The target is a bacterial HPt domain-containing protein.

Target sequence: MIMPGLDSVPAECRGVDFDKAALRLPAKVGALFLAAGEQRLRELDQAMAAGNAAAVMDAAHSLASLTGLLPVQALASYAREIYAAGEQGDLPSGGHAHERLSLVLGWIFEKLRSMGYEANAQ

Starting minibinder sequence: SDEDVASFLAQVSEGDSDALSFLVAVFLESDDEDEIIDFIKDLIRRAKKNSKDSPYYRDRAKQLKKLLKLLEKRRDERRKKKKKKKK

Co-folded model of the target and the binder:
């Protein structure tokens, strides 16, 4: 399990003002992103571990959509690579994108919590 | 109208765009409609900036613009009702 530290900014997030007031994510958007994003990432992790290409494609498609709410362009690209791996029936080809997506989203979830966003009870 | 929003959400869900359904839900629950509308305008700006080389971002910008029009219409209709009713 990777435990990202708040001091350890992922490369994909550099140049994004998450720490600064320039990130203007409305409170309810952030809260719902935490709830939905964490759930879809768990689903993706489970589908990858199970080798379930259809479930991988479903979760990755949702994550590509949800990560578009954030100014971190690489997230959607990783999600699309994972989707393509499922589509091709070659899940290992999406392994690096999966690792990066999980690490960067994990950091973002912790960062949003540190900024005071709260997931809904779901 | 509520029917227009529901029809859009059905199309968005069919196109598997969780983000757009999500923005509608946030808008409907928000006390500050203009904040959500401004956020959507920013998302459109970002998608347009990336759309030169990507059909994906072109399609996303198009969907966001459709959503923006619907939400602005709903905001304007709600404000007219409020003014007309006074209560």

All structures and binding outcomes here are computed predictions, with no affinity measurements behind them.

## Mutant 1: V26A

V26, in the binder's second helix, rests against target K28, V29 and L32. Trimming it to alanine is predicted to be beneficial. A26 touches only K28, while binder D16 gains a backbone hydrogen bond to target S65. The smaller side chain may let the helix settle more comfortably. V26A is carried forward.

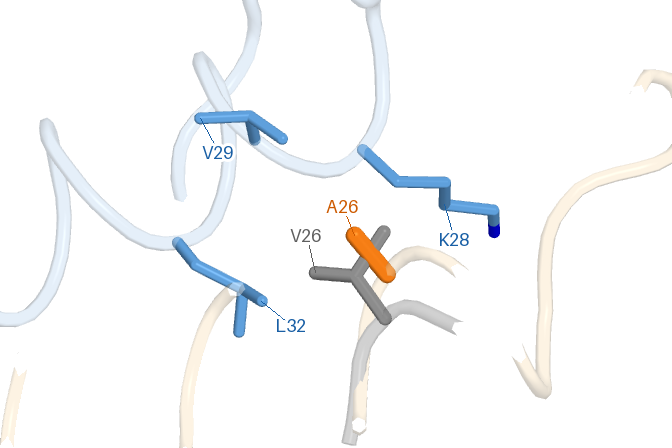
V26A beside target K28, V29 and L32, with the old side chain gray, the new one orange and target residues blue. In every panel, a dashed line is a polar contact in that particular model; a bond that most other predictions lack is treated as absent in the text.

## Mutant 2: E35I

E35, in the binder's third helix, lies against the target's loop residue P26. The prediction for isoleucine is deleterious. I35 still meets P26, so the contacts do not explain why it fares worse.

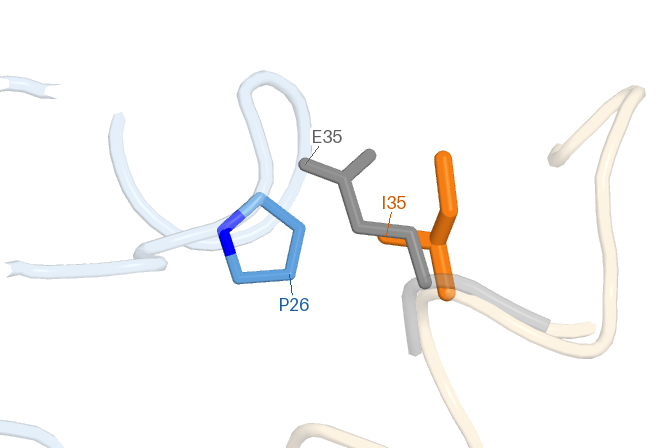
E35I with target P26.

## Mutant 3: I36M

The binder's neighboring I36 also touches target P26. Methionine here is predicted to be deleterious. It reaches V29 as well as P26, but binder D16 loses its hydrogen bond to target S65, and binder D18 and A19 lose contact with target L66 and L69, respectively. The longer side chain may nudge the binder out of position.

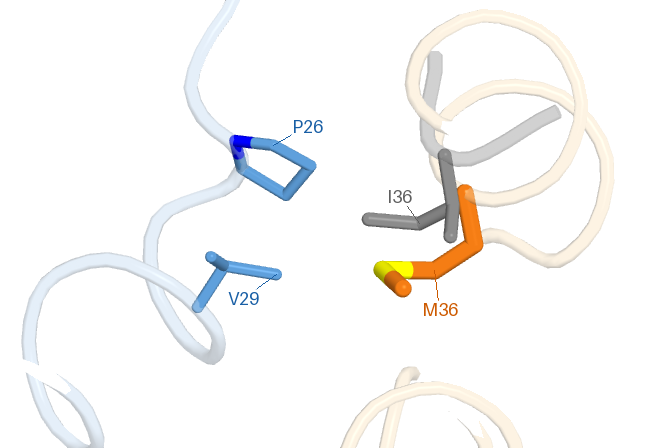
I36M with target P26 and V29.

## Mutant 4: F22H

In the best design so far, F22 of the second helix sits against target L32, A36 and L66. Histidine comes out as neutral in the prediction. It keeps the same partners, suggesting that a smaller, more polar ring can also fill this space. F22 stays.

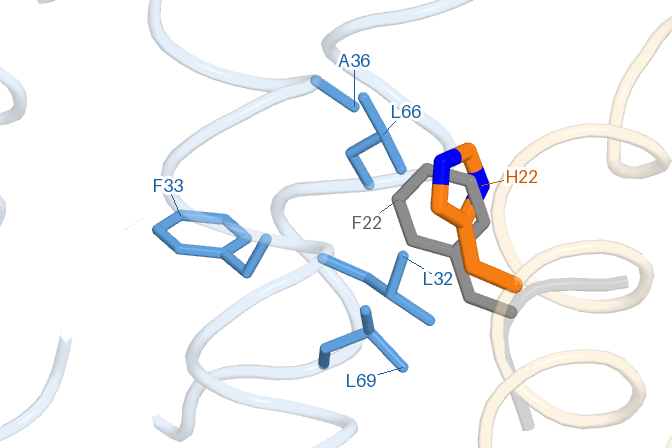
F22H among target L32, F33, A36, L66 and L69.

## Mutant 5: D18E

Binder D18, also in the second helix, hydrogen-bonds to target S62 and touches L66. Lengthening it to glutamate is predicted to be beneficial. E18 keeps both interactions and adds a salt bridge with target R40, probably because the extra methylene brings the carboxylate within reach. D18E joins V26A in the best design so far.

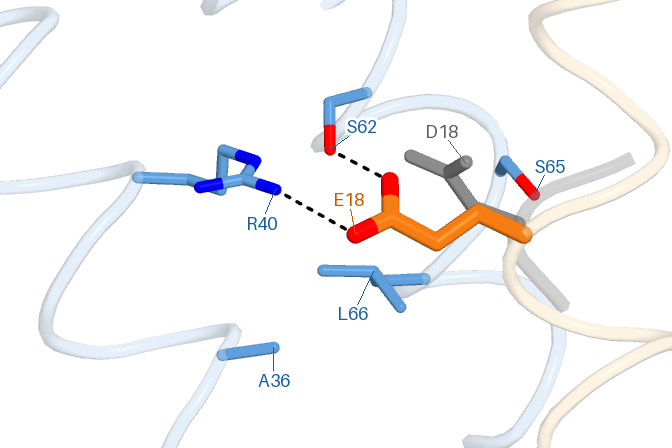
D18E with target A36, R40, S62, S65 and L66.

## Mutant 6: F39M

From the binder's third helix, F39 leans on L25 and P26 in a target loop. Methionine is expected to be deleterious. It keeps those partners and extends to target V29 and L69, so a wider reach is not enough. A flexible chain may support the loop less well than a flat, rigid ring.

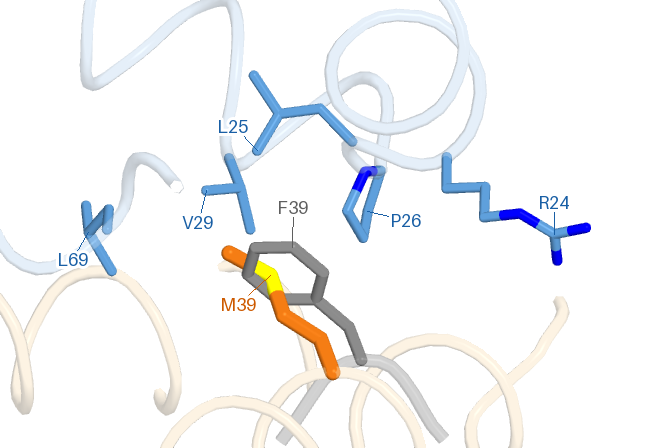
F39M with target R24, L25, P26, V29 and L69.

## Mutant 7: E29Q

E29, in the binder's second helix, lies along target K28 and forms a salt bridge with it. Removing the charge with glutamine is predicted to be neutral. Q29 still touches K28 without the salt bridge, and binder A19 gains contact with target S65. The ion pair seems to add little, and the mutation is not kept.

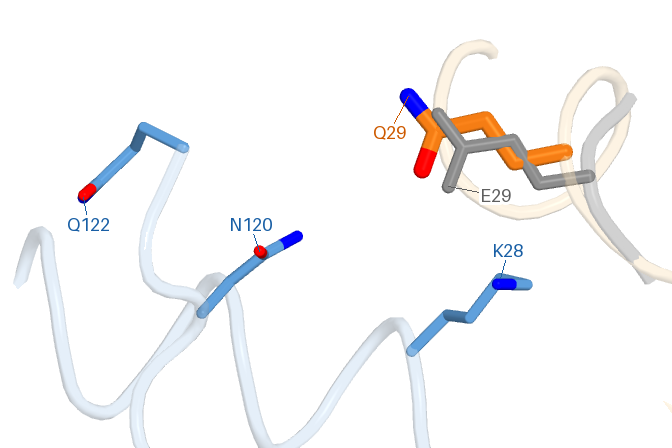
E29Q with target K28, N120 and Q122.

## Mutant 8: F39N

This mutant puts asparagine in place of binder F39, the ring against target L25 and P26. The predicted effect is strongly deleterious. N39 touches only the target's L23. Elsewhere, binder E18 and A19 lose their hydrogen bonds to target S62 and S65, and binder A26 leaves target K28. New hydrogen bonds form from binder S13 and D16 to target H61 and S65, so the binder appears to shift without the ring's support.

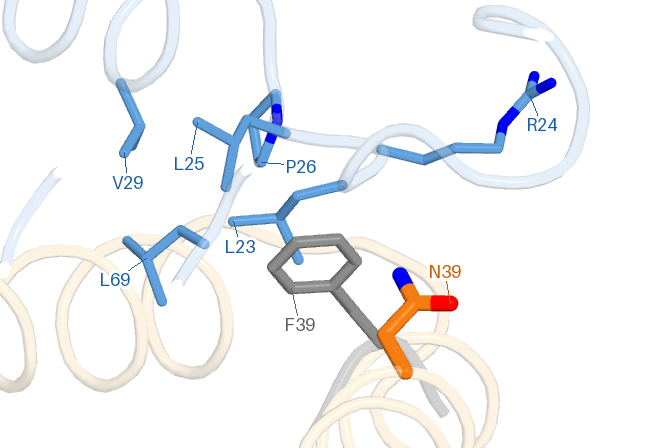
F39N with target L23, R24, L25, P26, V29 and L69.

## Mutant 9: F39E

Glutamate is next to replace binder F39 at target L25 and P26. It is predicted to be strongly deleterious. E39 finds no lasting partner, the hydrogen bonds rearrange much as with asparagine, and binder A19 loses target L69. A carboxylate is probably a poor match for this nonpolar patch.

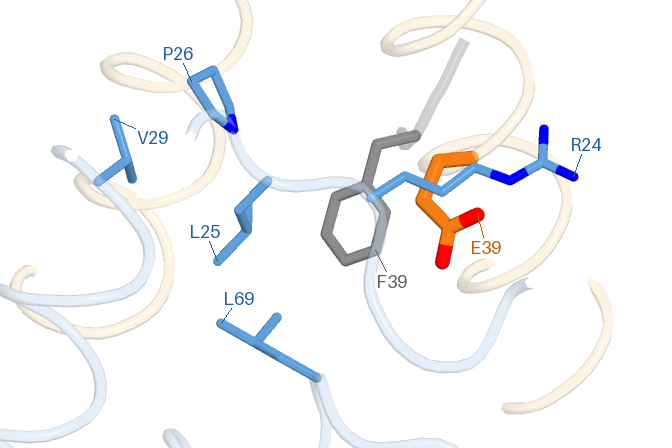
F39E with target R24, L25, P26, V29 and L69.

## Mutant 10: F39Y

Tyrosine adds a hydroxyl to the binder's F39 ring, which meets target L25 and P26. This mutation is predicted to be neutral. Y39 retains both contacts, adds target V29 and hydrogen-bonds to the backbone of target L69. The shared six-membered ring seems to be what counts, since the additions bring no clear gain. F39 is retained.

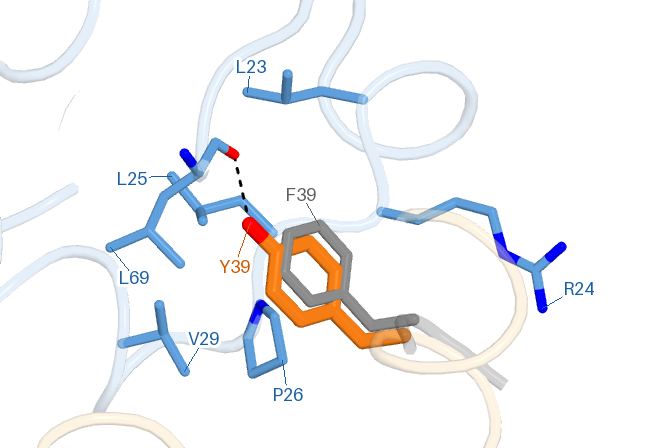
F39Y with target L23, R24, L25, P26, V29 and L69.

## Mutant 11: E29M

Binder E29, the salt-bridge partner of target K28, now becomes methionine. The computed outcome is neutral. Like glutamine, M29 stays against K28 while binder A19 picks up target S65. Lying along the lysine may be enough here, whatever the charge. E29 remains.

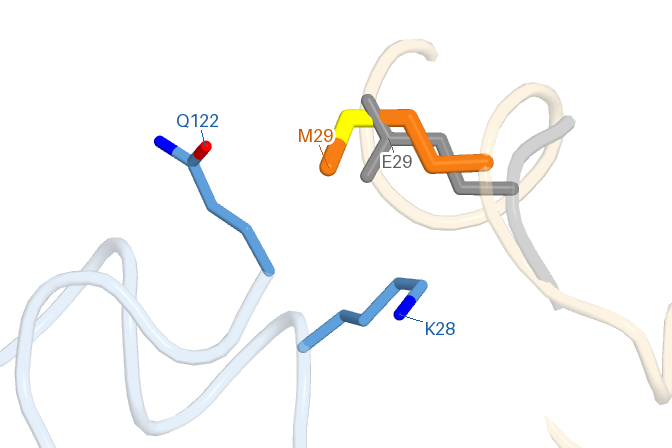
E29M with target K28 and Q122.

## Mutant 12: E18A

Binder E18 pairs with target R40, hydrogen-bonds to S62 and touches L66. Cutting it back to alanine is predicted to be strongly deleterious. A18 only grazes target S62, S65 and L66. New contacts from binder A19 to target S65 and binder F39 to target V29 apparently cannot make up for the missing carboxylate.

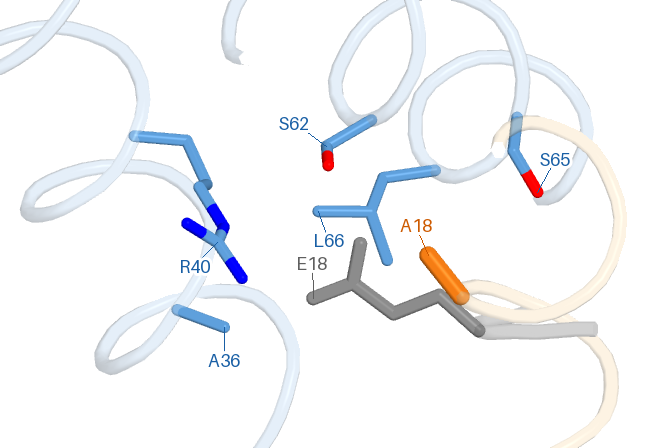
E18A with target A36, R40, S62, S65 and L66.

## Mutant 13: F39H

Histidine offers a different ring in place of binder F39 against target L25 and P26. The prediction is strongly deleterious. H39 merely brushes target R24 and L25 and loses P26. Although tolerated at binder position 22, imidazole seems too small or too polar here.

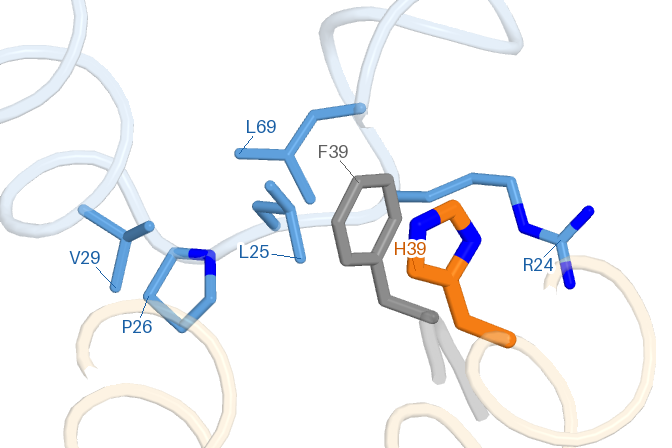
F39H with target R24, L25, P26, V29 and L69.

## Mutant 14: E35G

Glycine removes the side chain that binder E35 lays against target P26. This is predicted to be deleterious. G35 makes no consistent contact with the target. Glycine and isoleucine both give up the charge and generally favor helices less than glutamate does, so either property could explain why both fall short.

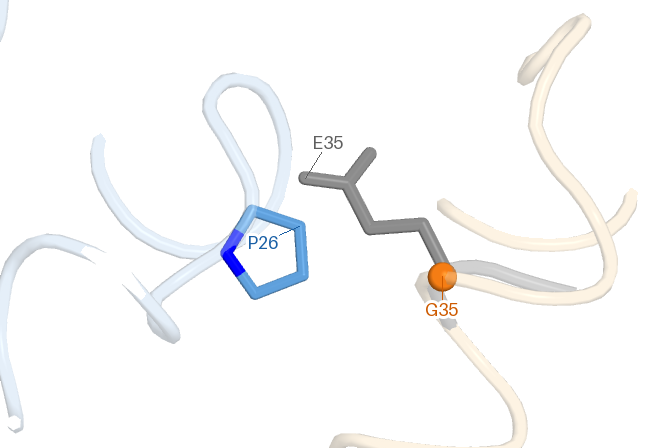
E35G with target P26.

## Mutant 15: E18K

Lysine reverses the charge of binder E18, which engages target R40, S62 and L66. A strongly deleterious effect is predicted. K18 has only glancing contact with target S62 and S65, and the salt bridge and hydrogen bond are gone. R40 may repel the lysine, but alanine's similar outcome suggests that losing the acid is sufficient.

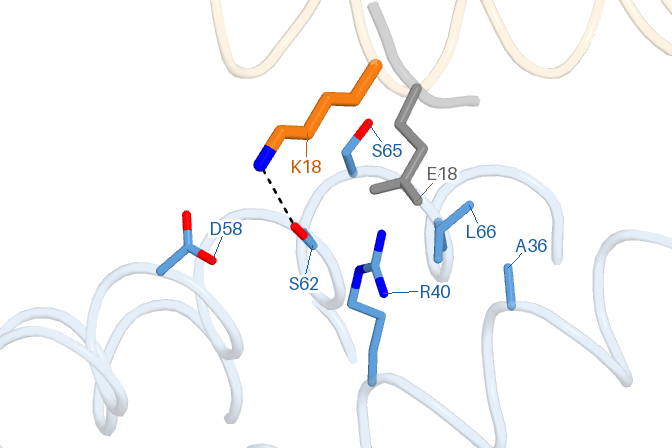
E18K with target A36, R40, D58, S62, S65 and L66.

## Mutant 16: Y57N

Y57, in the binder's fourth helix, only skims target Q73. Asparagine is predicted to be beneficial. N57 is just as marginal a contact, but binder R60 gains a hydrogen bond to the backbone of target A64. The benefit may be indirect, with the loss of the bulky ring letting this helix sit better. Y57N is carried forward.

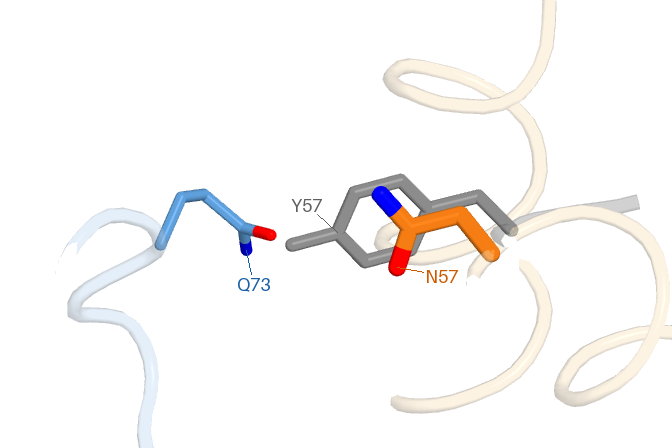
Y57N with target Q73.

## Mutant 17: L43E

L43, in the binder's third helix, makes a nonpolar contact with target L69. Glutamate is predicted to be deleterious. E43 still meets L69, and binder R46 gains hydrogen bonds to the backbone of target G68 and L70, but binder R60 loses its bond to target A64. Placing a charge against leucine probably costs more than the new bonds return.

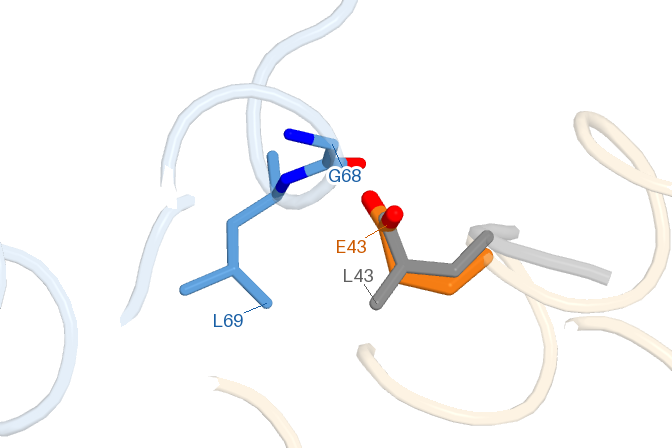
L43E with target G68 and L69.

## The resulting design

The best design overall is mutant 16, which combines V26A, D18E and Y57N. It is predicted to bind far better than the starting design, and its interface is modelled with confidence.

Final sequence: SDEDVASFLAQVSEGDSEALSFLVAAFLESDDEDEIIDFIKDLIRRAKKNSKDSPYNRDRAKQLKKLLKLLEKRRDERRKKKKKKKK

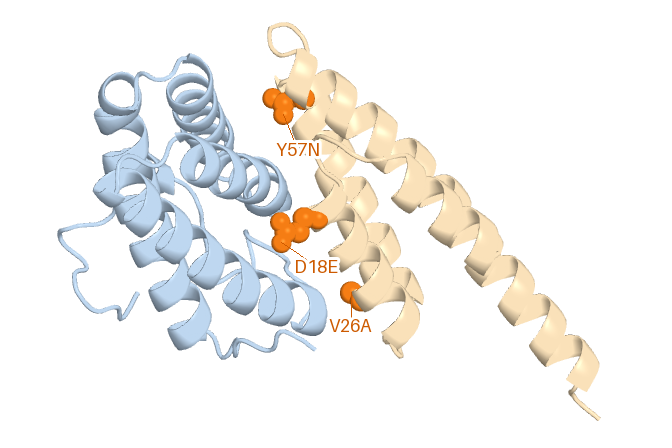
The final complex, with the target pale blue, the binder pale orange and the side chains that differ from the start as orange spheres.

## What this target wants

The predictions favor two anchors on the binder. Position 18 calls for an acid, preferably glutamate, which reaches target R40 while hydrogen-bonding to S62. Position 39 calls for phenylalanine or tyrosine against target L25 and P26. Alanine or lysine at 18, and asparagine, glutamate or histidine at 39, carry the largest predicted penalties, and methionine at 39 also falls short.

Around these anchors, the predictions favor alanine over valine at binder position 26, isoleucine over methionine at 36, and leucine over glutamate at 43, facing target L69. Glutamate is preferred to isoleucine or glycine at 35. At 57, asparagine is preferred to tyrosine, perhaps because it helps binder R60 reach the target backbone.

Binder position 22 accepts phenylalanine or histidine, and position 29 accepts glutamate, glutamine or methionine. Avoid judging a mutation by added contacts alone: methionine at 36 or 39 touches more of the target yet is predicted to bind less well.